Scientist: The target is an AGD12-like ADP-ribosylation factor GTPase-activating protein from rosids, possibly just one domain: MNNRAMELGRPGSGKRRLKDLLLLKDNRFCADCRAADPKWASANIGVFICLKCCGVHRSLGSHISKVLSVTLDEWNDDEIDAMIEVGGNSSANAIYEAYIPEGYSKPGPDATHEQRSKFIRLEMIK

The starting minibinder has 66 residues: NEEAIRTAKELLRARYEEARRNGSDPDEAAILREVFRELVRRFGHLSRRELRRIIIRAKREVAAAQ

In silico complex, binder last:
């Protein structure tokens, strides 16, 4: 039993591996707006994000942000490994937010689409 | 850019070793932020997006070397 639980890269265990990642405190809130219990992700960036922020990420194109649903999409091992390698939402944010200009603030959970788009585009495009 | 990847790995290794030597740490996020800022300073001709890919790859390769 222990050997199967330790083999997180197996195709049949992908949903289990994502569940374990979402249990980590760092991933319990959207990387962009801190909304609780994100159910979406950017697999190439390595963040878990809420539905509203995922809409903005999706508009950027998959070459910038590859959006997947935690619950509806099938994840391959490379995608799961990428999430693990980044080390969680705070690690990803340290890299992506390192040069956000003074005076800009992250959107909150109730932010408008425009507010989310302005911040996320600034973070991702430059 | 192979030079940028090598530099990122060296900087990461140095920060992890410093943390281990001190018996406490800046957390992983702090290390990544500081290394990324240094990469931007040294490799300003590369885009932020490319440097992000580089530091993440370097992090993976440093971890794999253990």
């Amino acid at each position: 039993m222990n050997n199967r639980a330790m083999e997180l890269g197996r195709p049949g265990s992908g949903k289990r591996r994502l569940k374990d990642l979402l249990l980590l405190k760092d991933n319990r809130f959207c990387a962009d707006c801190r909304a609780a219990d994100p159910k979406w992700a950017s697999a190439n960036i390595g963040v878990f994000i809420c539905l509203k922020c995922c809409g903005v990420h999706r508009s950027l194109g998959s070459h910038i942000s590859k959006v997947l649903s935690v619950t509806l999409d099938e994840w391959n091992d490379d995608e799961i490994d990428a999430m693990i390698e980044v080390g969680g939402n705070s690690s990803a944010n340290a890299i992506y937010e390192a040069y956000i200009p003074e005076g800009y603030s992250k959107p909150g959970p109730d932010a408008t689409h425009e507010q989310r788009s302005k911040f996320i585009r600034l973070e991702m495009i430059k | 850019n192979e030079e940028a990847i090598r530099t990122a790995k060296e900087l990461l290794r140095a920060r992890y070793e410093e943390a281990r030597r001190n018996g406490s740490d800046p957390d992983e996020a702090a290390i990544l932020r500081e290394v990324f800022r240094e990469l931007v300073r040294r490799f300003g001709h590369l885009s932020r997006r490319e440097l992000r890919r580089i530091i993440i790859r370097a992090k993976r390769e440093v971890a794999a070397a253990q």

Where do they meet?

Colleague: Binder helix 2 lays L32, F36, R37 and V40 along target S91, I95, A98 and Y99. From helix 3, R52 and I55 rest on target I95, and R60 on target E85. All structures and outcomes here are computed, not measured, and real binding may differ.

Scientist: Each round mutates the best design so far, the parent. Does A29Y+R33F+K59I improve binding, or is it a liability?

Colleague: It's a major predicted liability. The original residues only graze the target, near S90, A94 and E85. The variant has no reliable pose; perhaps the new rings crowd the interface.

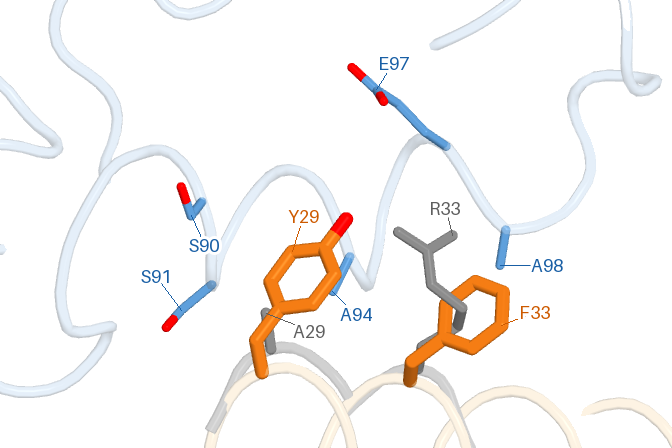
Binder mutations R33F and A29Y near target S90, A94 and A98, with old side chains gray, new ones orange and target residues blue. In every panel, a dashed line is a polar contact in that particular model; the description keeps to bonds found in a majority of the models.

Scientist: Would L32M+R52Q be worth keeping?

Colleague: No, predicted binding declines, and placement becomes uncertain. L32 sits against target S91, while R52 hydrogen-bonds to the target's K126 backbone. Neutral, shorter glutamine may miss that bond, though methionine could share the blame.

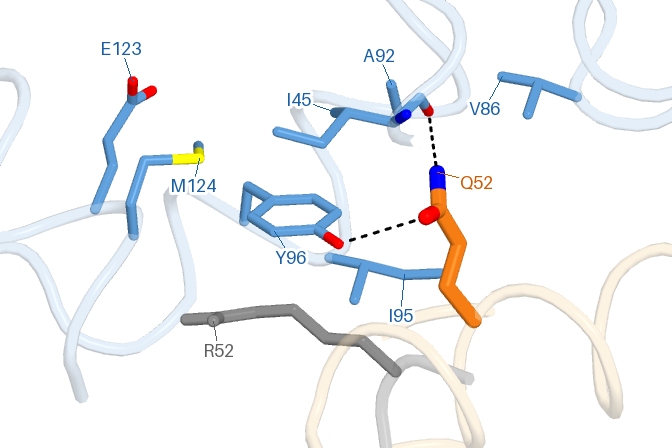
R52Q with target I95, Y96 and E123.

Scientist: If we swap in V40R, does the binder hold on differently?

Colleague: Yes, it's predicted to lose hold, with no dependable pose. Valine rests on target Y99, and a long, charged side chain probably suits that aromatic contact less.

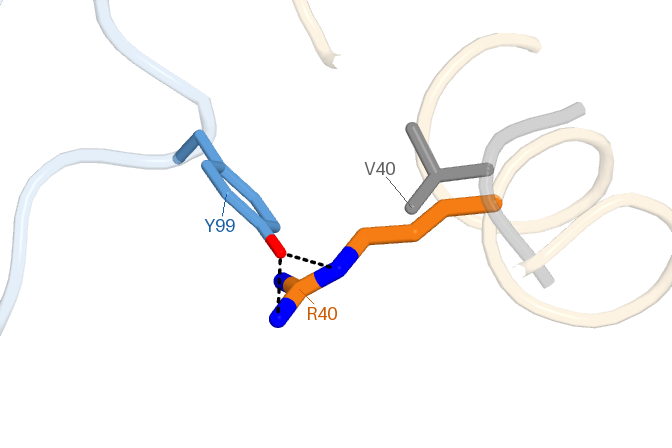
V40R with target Y99.

Scientist: Imagine the parent with R37D+R48Q+R52I. How would its affinity compare?

Colleague: Much lower, by prediction, and it finds no clear pose. Three positive charges go, including both arginines that hydrogen-bond to the target backbone, R37 and R52. Their effects can't be separated.

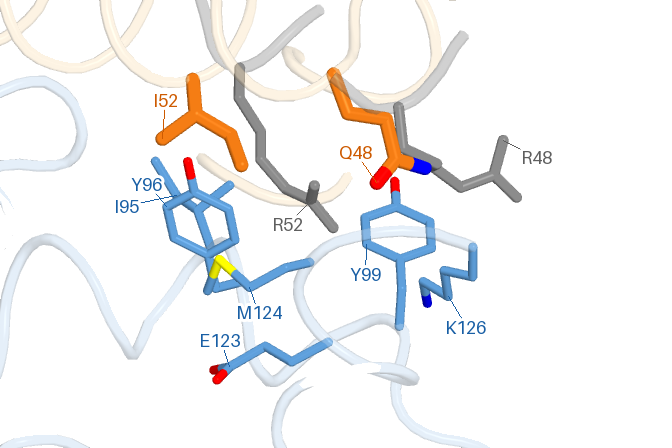
R52I and R48Q with target I95, Y99 and K126.

Scientist: Does R52K improve complementarity?

Colleague: Yes, predicted binding improves greatly, making this the new parent. Lysine keeps arginine's contacts with target I95 and Y96 and bonds to the backbone of E123 as well as K126. Its compact amine may fit those carbonyls better. Further along helix 3, I56 gains target Y96, K59 gains V86, and R60 forms a salt bridge with D78.

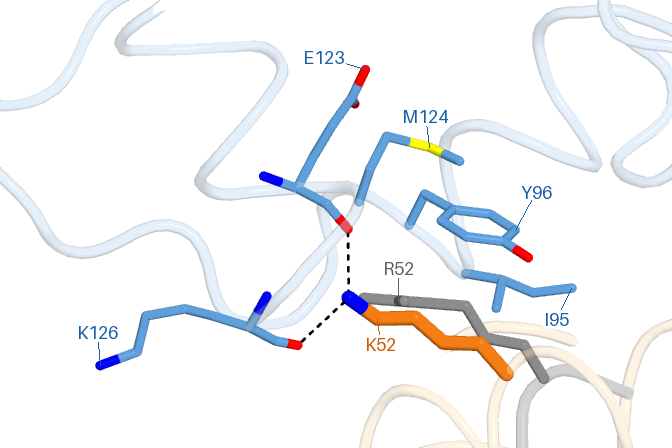
R52K with target I95, Y96, E123 and K126.

Scientist: After R48E+R60W, does it bind more or less avidly?

Colleague: Far less avidly, the prediction suggests, with no settled pose. R48 leans on target Y99, and R60 pairs with the acidic D78 and E85. Tryptophan can't form those salt bridges, a plausible part of the loss.

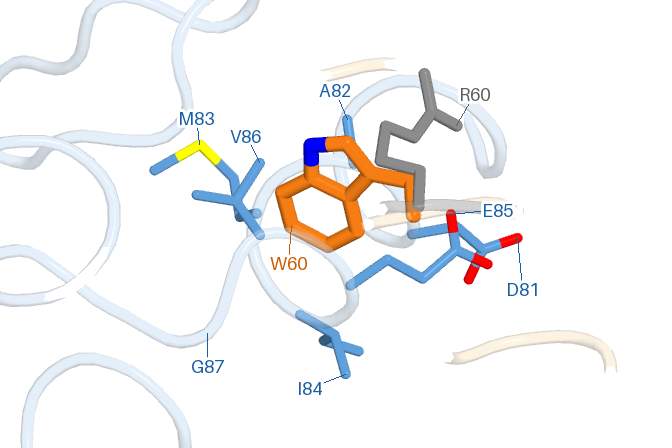
R60W, with the variant laid onto the parent's pose, near target D81, A82 and E85.

Scientist: Is R49I a help or a liability?

Colleague: A predicted liability. Arginine only brushes the target around I125, whereas isoleucine nestles against that residue, and binder R53 gains a bond to the target's H63 backbone. These contacts don't explain the decline.

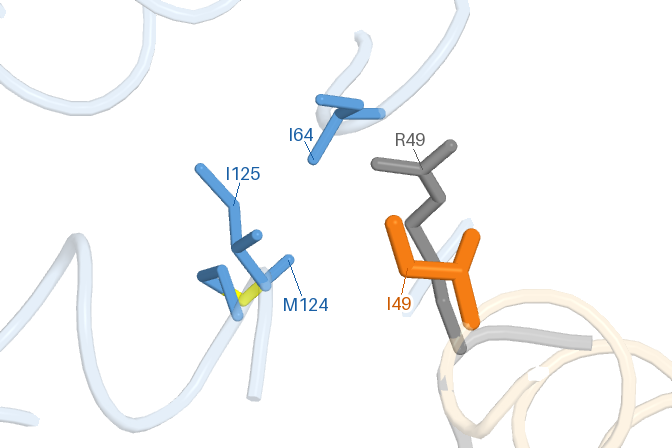
R49I with target I64, M124 and I125.

Scientist: If R37E+R60F were adopted, would we keep it?

Colleague: No, expected binding drops sharply and the pose becomes unreliable. Glutamate can't donate R37's hydrogen bond to the target's A98 backbone, and phenylalanine can't replace R60's salt bridges. Either loss could matter.

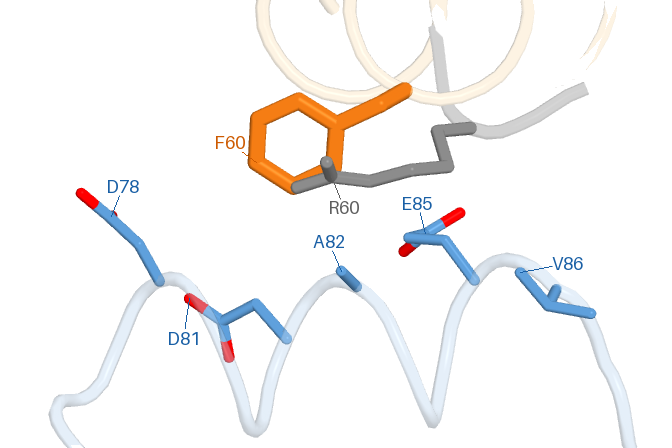
R60F with target D78, A82 and E85.

Scientist: Does swapping in A29P+R33T+A63S change its hold?

Colleague: Yes, it's predicted to hold on better, and becomes the parent. Proline settles on target S90, which alanine only skimmed. T33 hydrogen-bonds to the target's A94 backbone and S63 to that of E85, where their predecessors simply made contact. Small hydroxyl side chains seem suited to these close approaches, though no single mutation can take the credit.

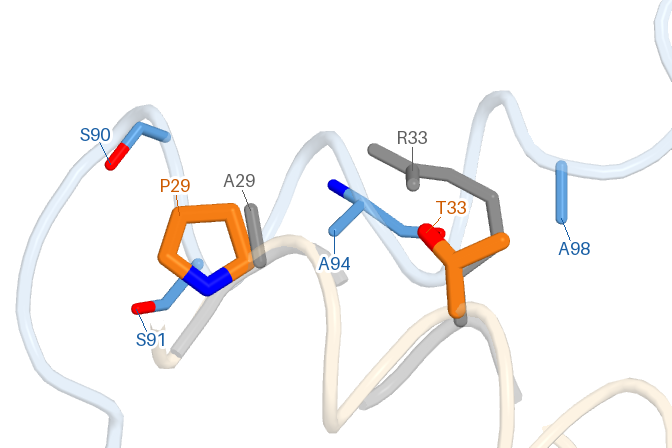
A29P and R33T with target S90 and A94.

Scientist: How would affinity compare with R48N+S63T+A64I?

Colleague: The modelled affinity is much lower, without a trustworthy pose. Asparagine may fall short of R48's contact with target Y99, while two branched residues may crowd target E85, where serine bonds and alanine hardly reaches.

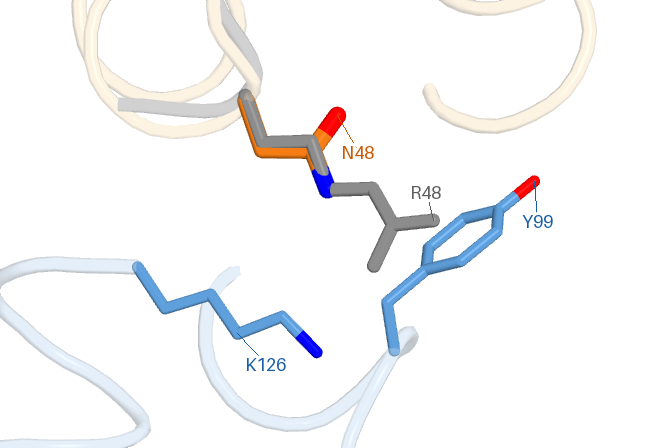
R48N with target Y99 and K126.

Scientist: Does F36Q+R37F+R48E make the surfaces fit better?

Colleague: No, computed binding worsens greatly, and no convincing pose emerges. All three original residues touch target Y99, and F36 also covers I95 and A98. Polar glutamine is probably a poor cover for that hydrophobic patch, but it isn't tested alone.

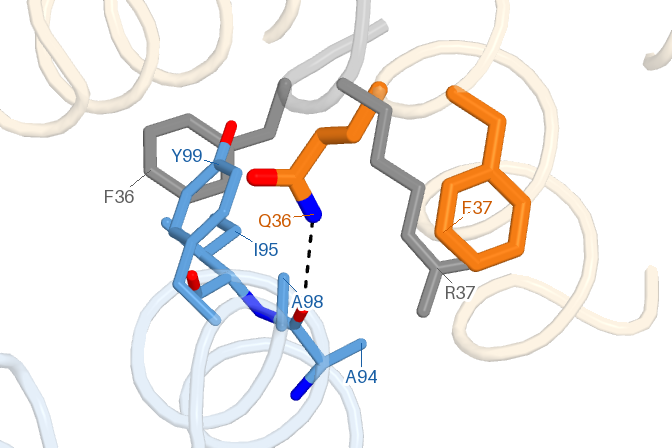
F36Q and R37F with target I95, A98 and Y99.

Scientist: More or less avid after Y16Q+R37K?

Colleague: More avid, the prediction says, so both mutations carry forward. Position 16, on helix 1, has no lasting target contact either way. K37 lies against target A98 and Y99 without arginine's hydrogen bond. That bond appears dispensable, but the contacts don't explain the gain.

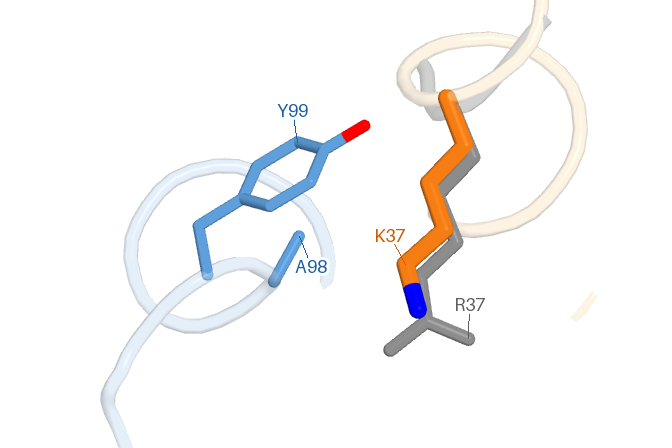
R37K with target A98 and Y99.

Scientist: Does K37T+S63E improve binding or hurt it?

Colleague: It's predicted to hurt badly. Short threonine loses target A98 and scarcely reaches Y99. E63 still touches target E85 but lacks serine's backbone bond, and the two neighbouring acids probably repel.

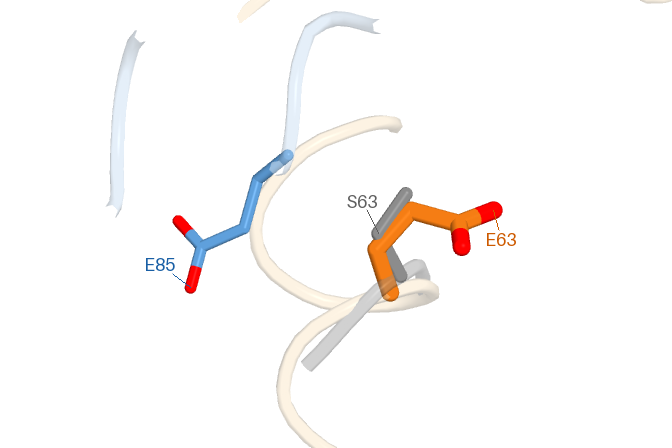
S63E with target E85.

Scientist: Would K52M be worth adopting?

Colleague: No, predicted binding falls steeply. Methionine keeps target I95 and Y96 and adds V86 and A92, but both backbone bonds disappear. Binder K59 gains a bond to the target's V86 backbone, while L32 and I56 lose I95 and R49 loses I125. With only one mutation involved, I infer that lysine's amine anchors the interface in a way extra hydrophobic contact can't replace.

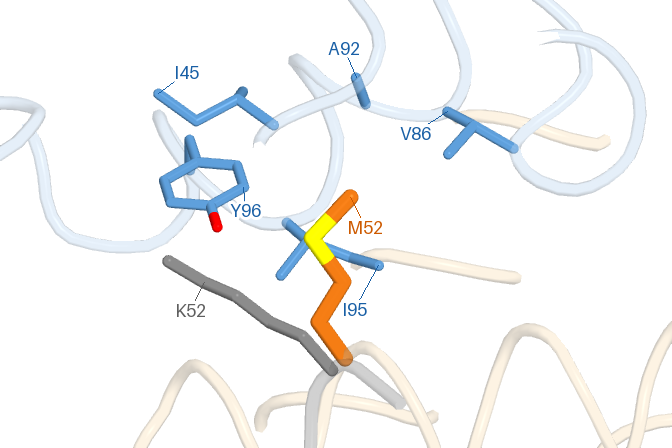
K52M, with the parent laid onto the new pose, near target V86, A92, I95 and Y96.

Scientist: With K37M+I56Y swapped in, does the grip change?

Colleague: Yes, the predicted grip is far weaker, and the pose is in doubt. I56 sits among target I45, V86, I95 and Y96, a hydrophobic pocket that tyrosine may overfill. Position 37 also loses its charge, so the cause is uncertain.

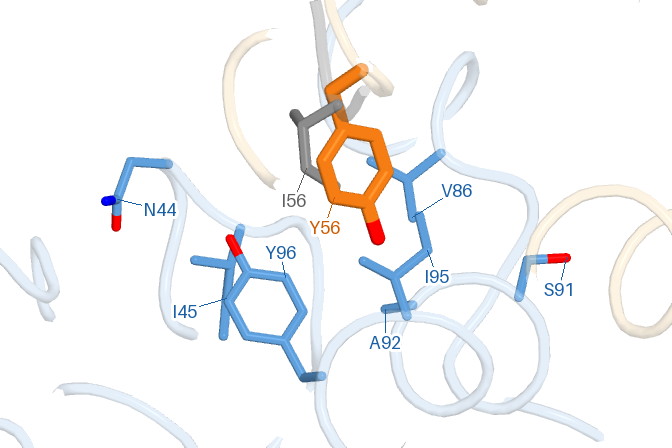
I56Y with target I45, V86, I95 and Y96.

Scientist: Imagine a version differing only by K52E+K59S. What of its affinity?

Colleague: It's expected to be far lower, with no credible pose. Glutamate would offer negative charge to the carbonyls that accept K52's bonds. Serine is probably too short to keep K59's bond to the target's E85 backbone or its contact with V86.

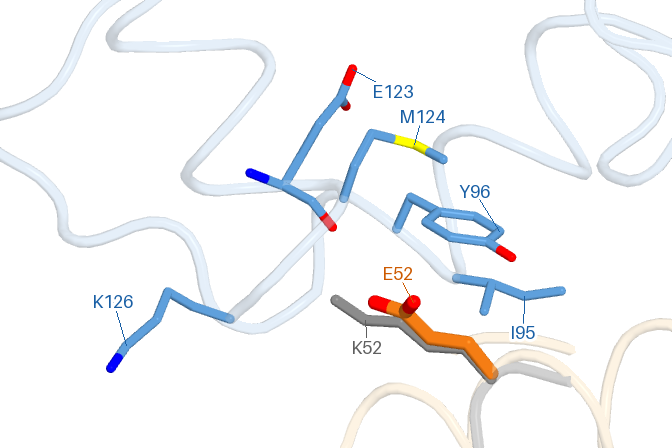
K52E, with the variant laid onto the parent's pose, near target Y96, E123 and K126.

Scientist: Does E28R improve complementarity?

Colleague: No, predicted binding is essentially unchanged, so the parent stays. Glutamate just grazes target S91 and arginine makes no persistent contact, although binder K59 gains a bond to the target's V86 backbone. Charge seems to matter little at this edge.

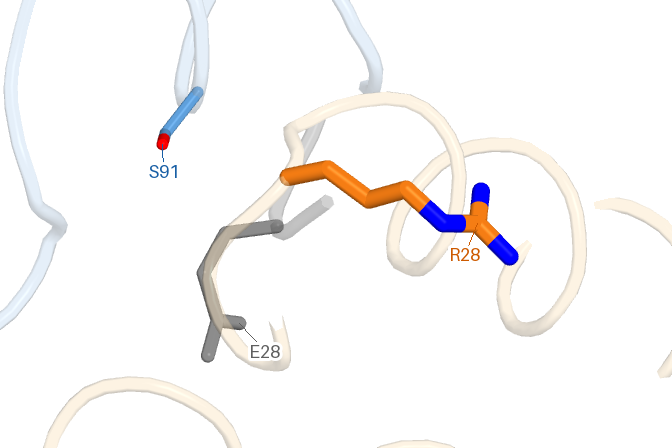
E28R with target S91.

Scientist: And after T33D+I56L, is binding more or less avid?

Colleague: Much less avid, in the prediction. Aspartate loses threonine's bond to the target's A94 backbone, having no hydroxyl to donate it. Leucine touches the same pocket residues as isoleucine, yet binder V40 leaves target Y99, K59 loses its E85 bond and R60 its D78 salt bridge. Either mutation might shift the helices.

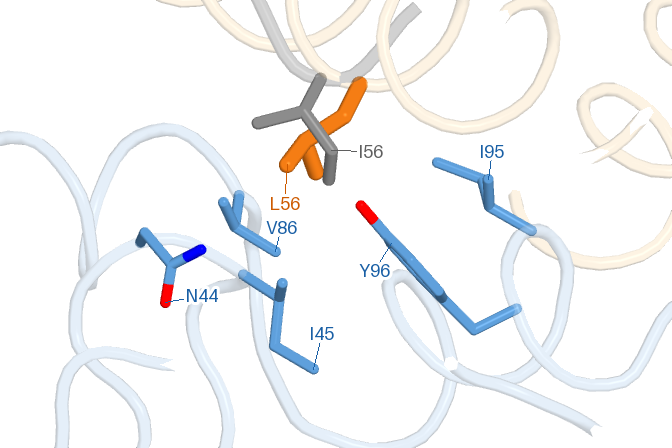
I56L with target I45, V86, I95 and Y96.

Scientist: Which design comes out best overall?

Colleague: The one carrying Y16Q+A29P+R33T+R37K+R52K+A63S: NEEAIRTAKELLRARQEEARRNGSDPDEPAILTEVFKELVRRFGHLSRRELKRIIIRAKREVSAAQ

It's predicted to bind far better than the start, with a confidently modelled interface.

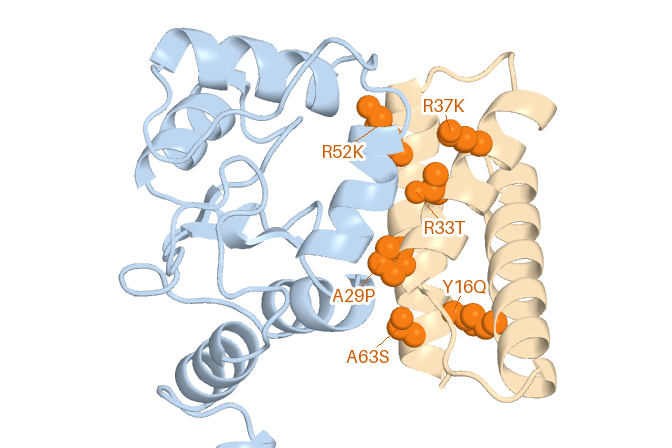
The whole final complex, target pale blue and binder pale orange, with side chains that differ from the start as orange spheres.

Scientist: So what does this target want from a binder?

Colleague: The predictions favor a hydrophobic centre with well-placed hydrogen-bond donors around it. Binder L32, F36, V40, I55 and I56 cover the surface around target I95, Y96 and Y99. The clearest single preference is lysine at 52, reaching the backbone of target E123 and K126. Long, positive side chains suit 59 and 60, facing target E85 and D78, and also 37 and 48, beside Y99. Small residues suit the close approaches: proline at 29, and hydroxyls at 33 and 63.

Single mutations argue against methionine at 52, arginine at 40 and isoleucine at 49, so added hydrophobic contact is no guarantee of improvement. Less certainly, since they come in combinations, the predictions disfavor acids at 33, 37, 48, 52 and 63, and aromatic rings at 29, 33, 37, 56 and 60.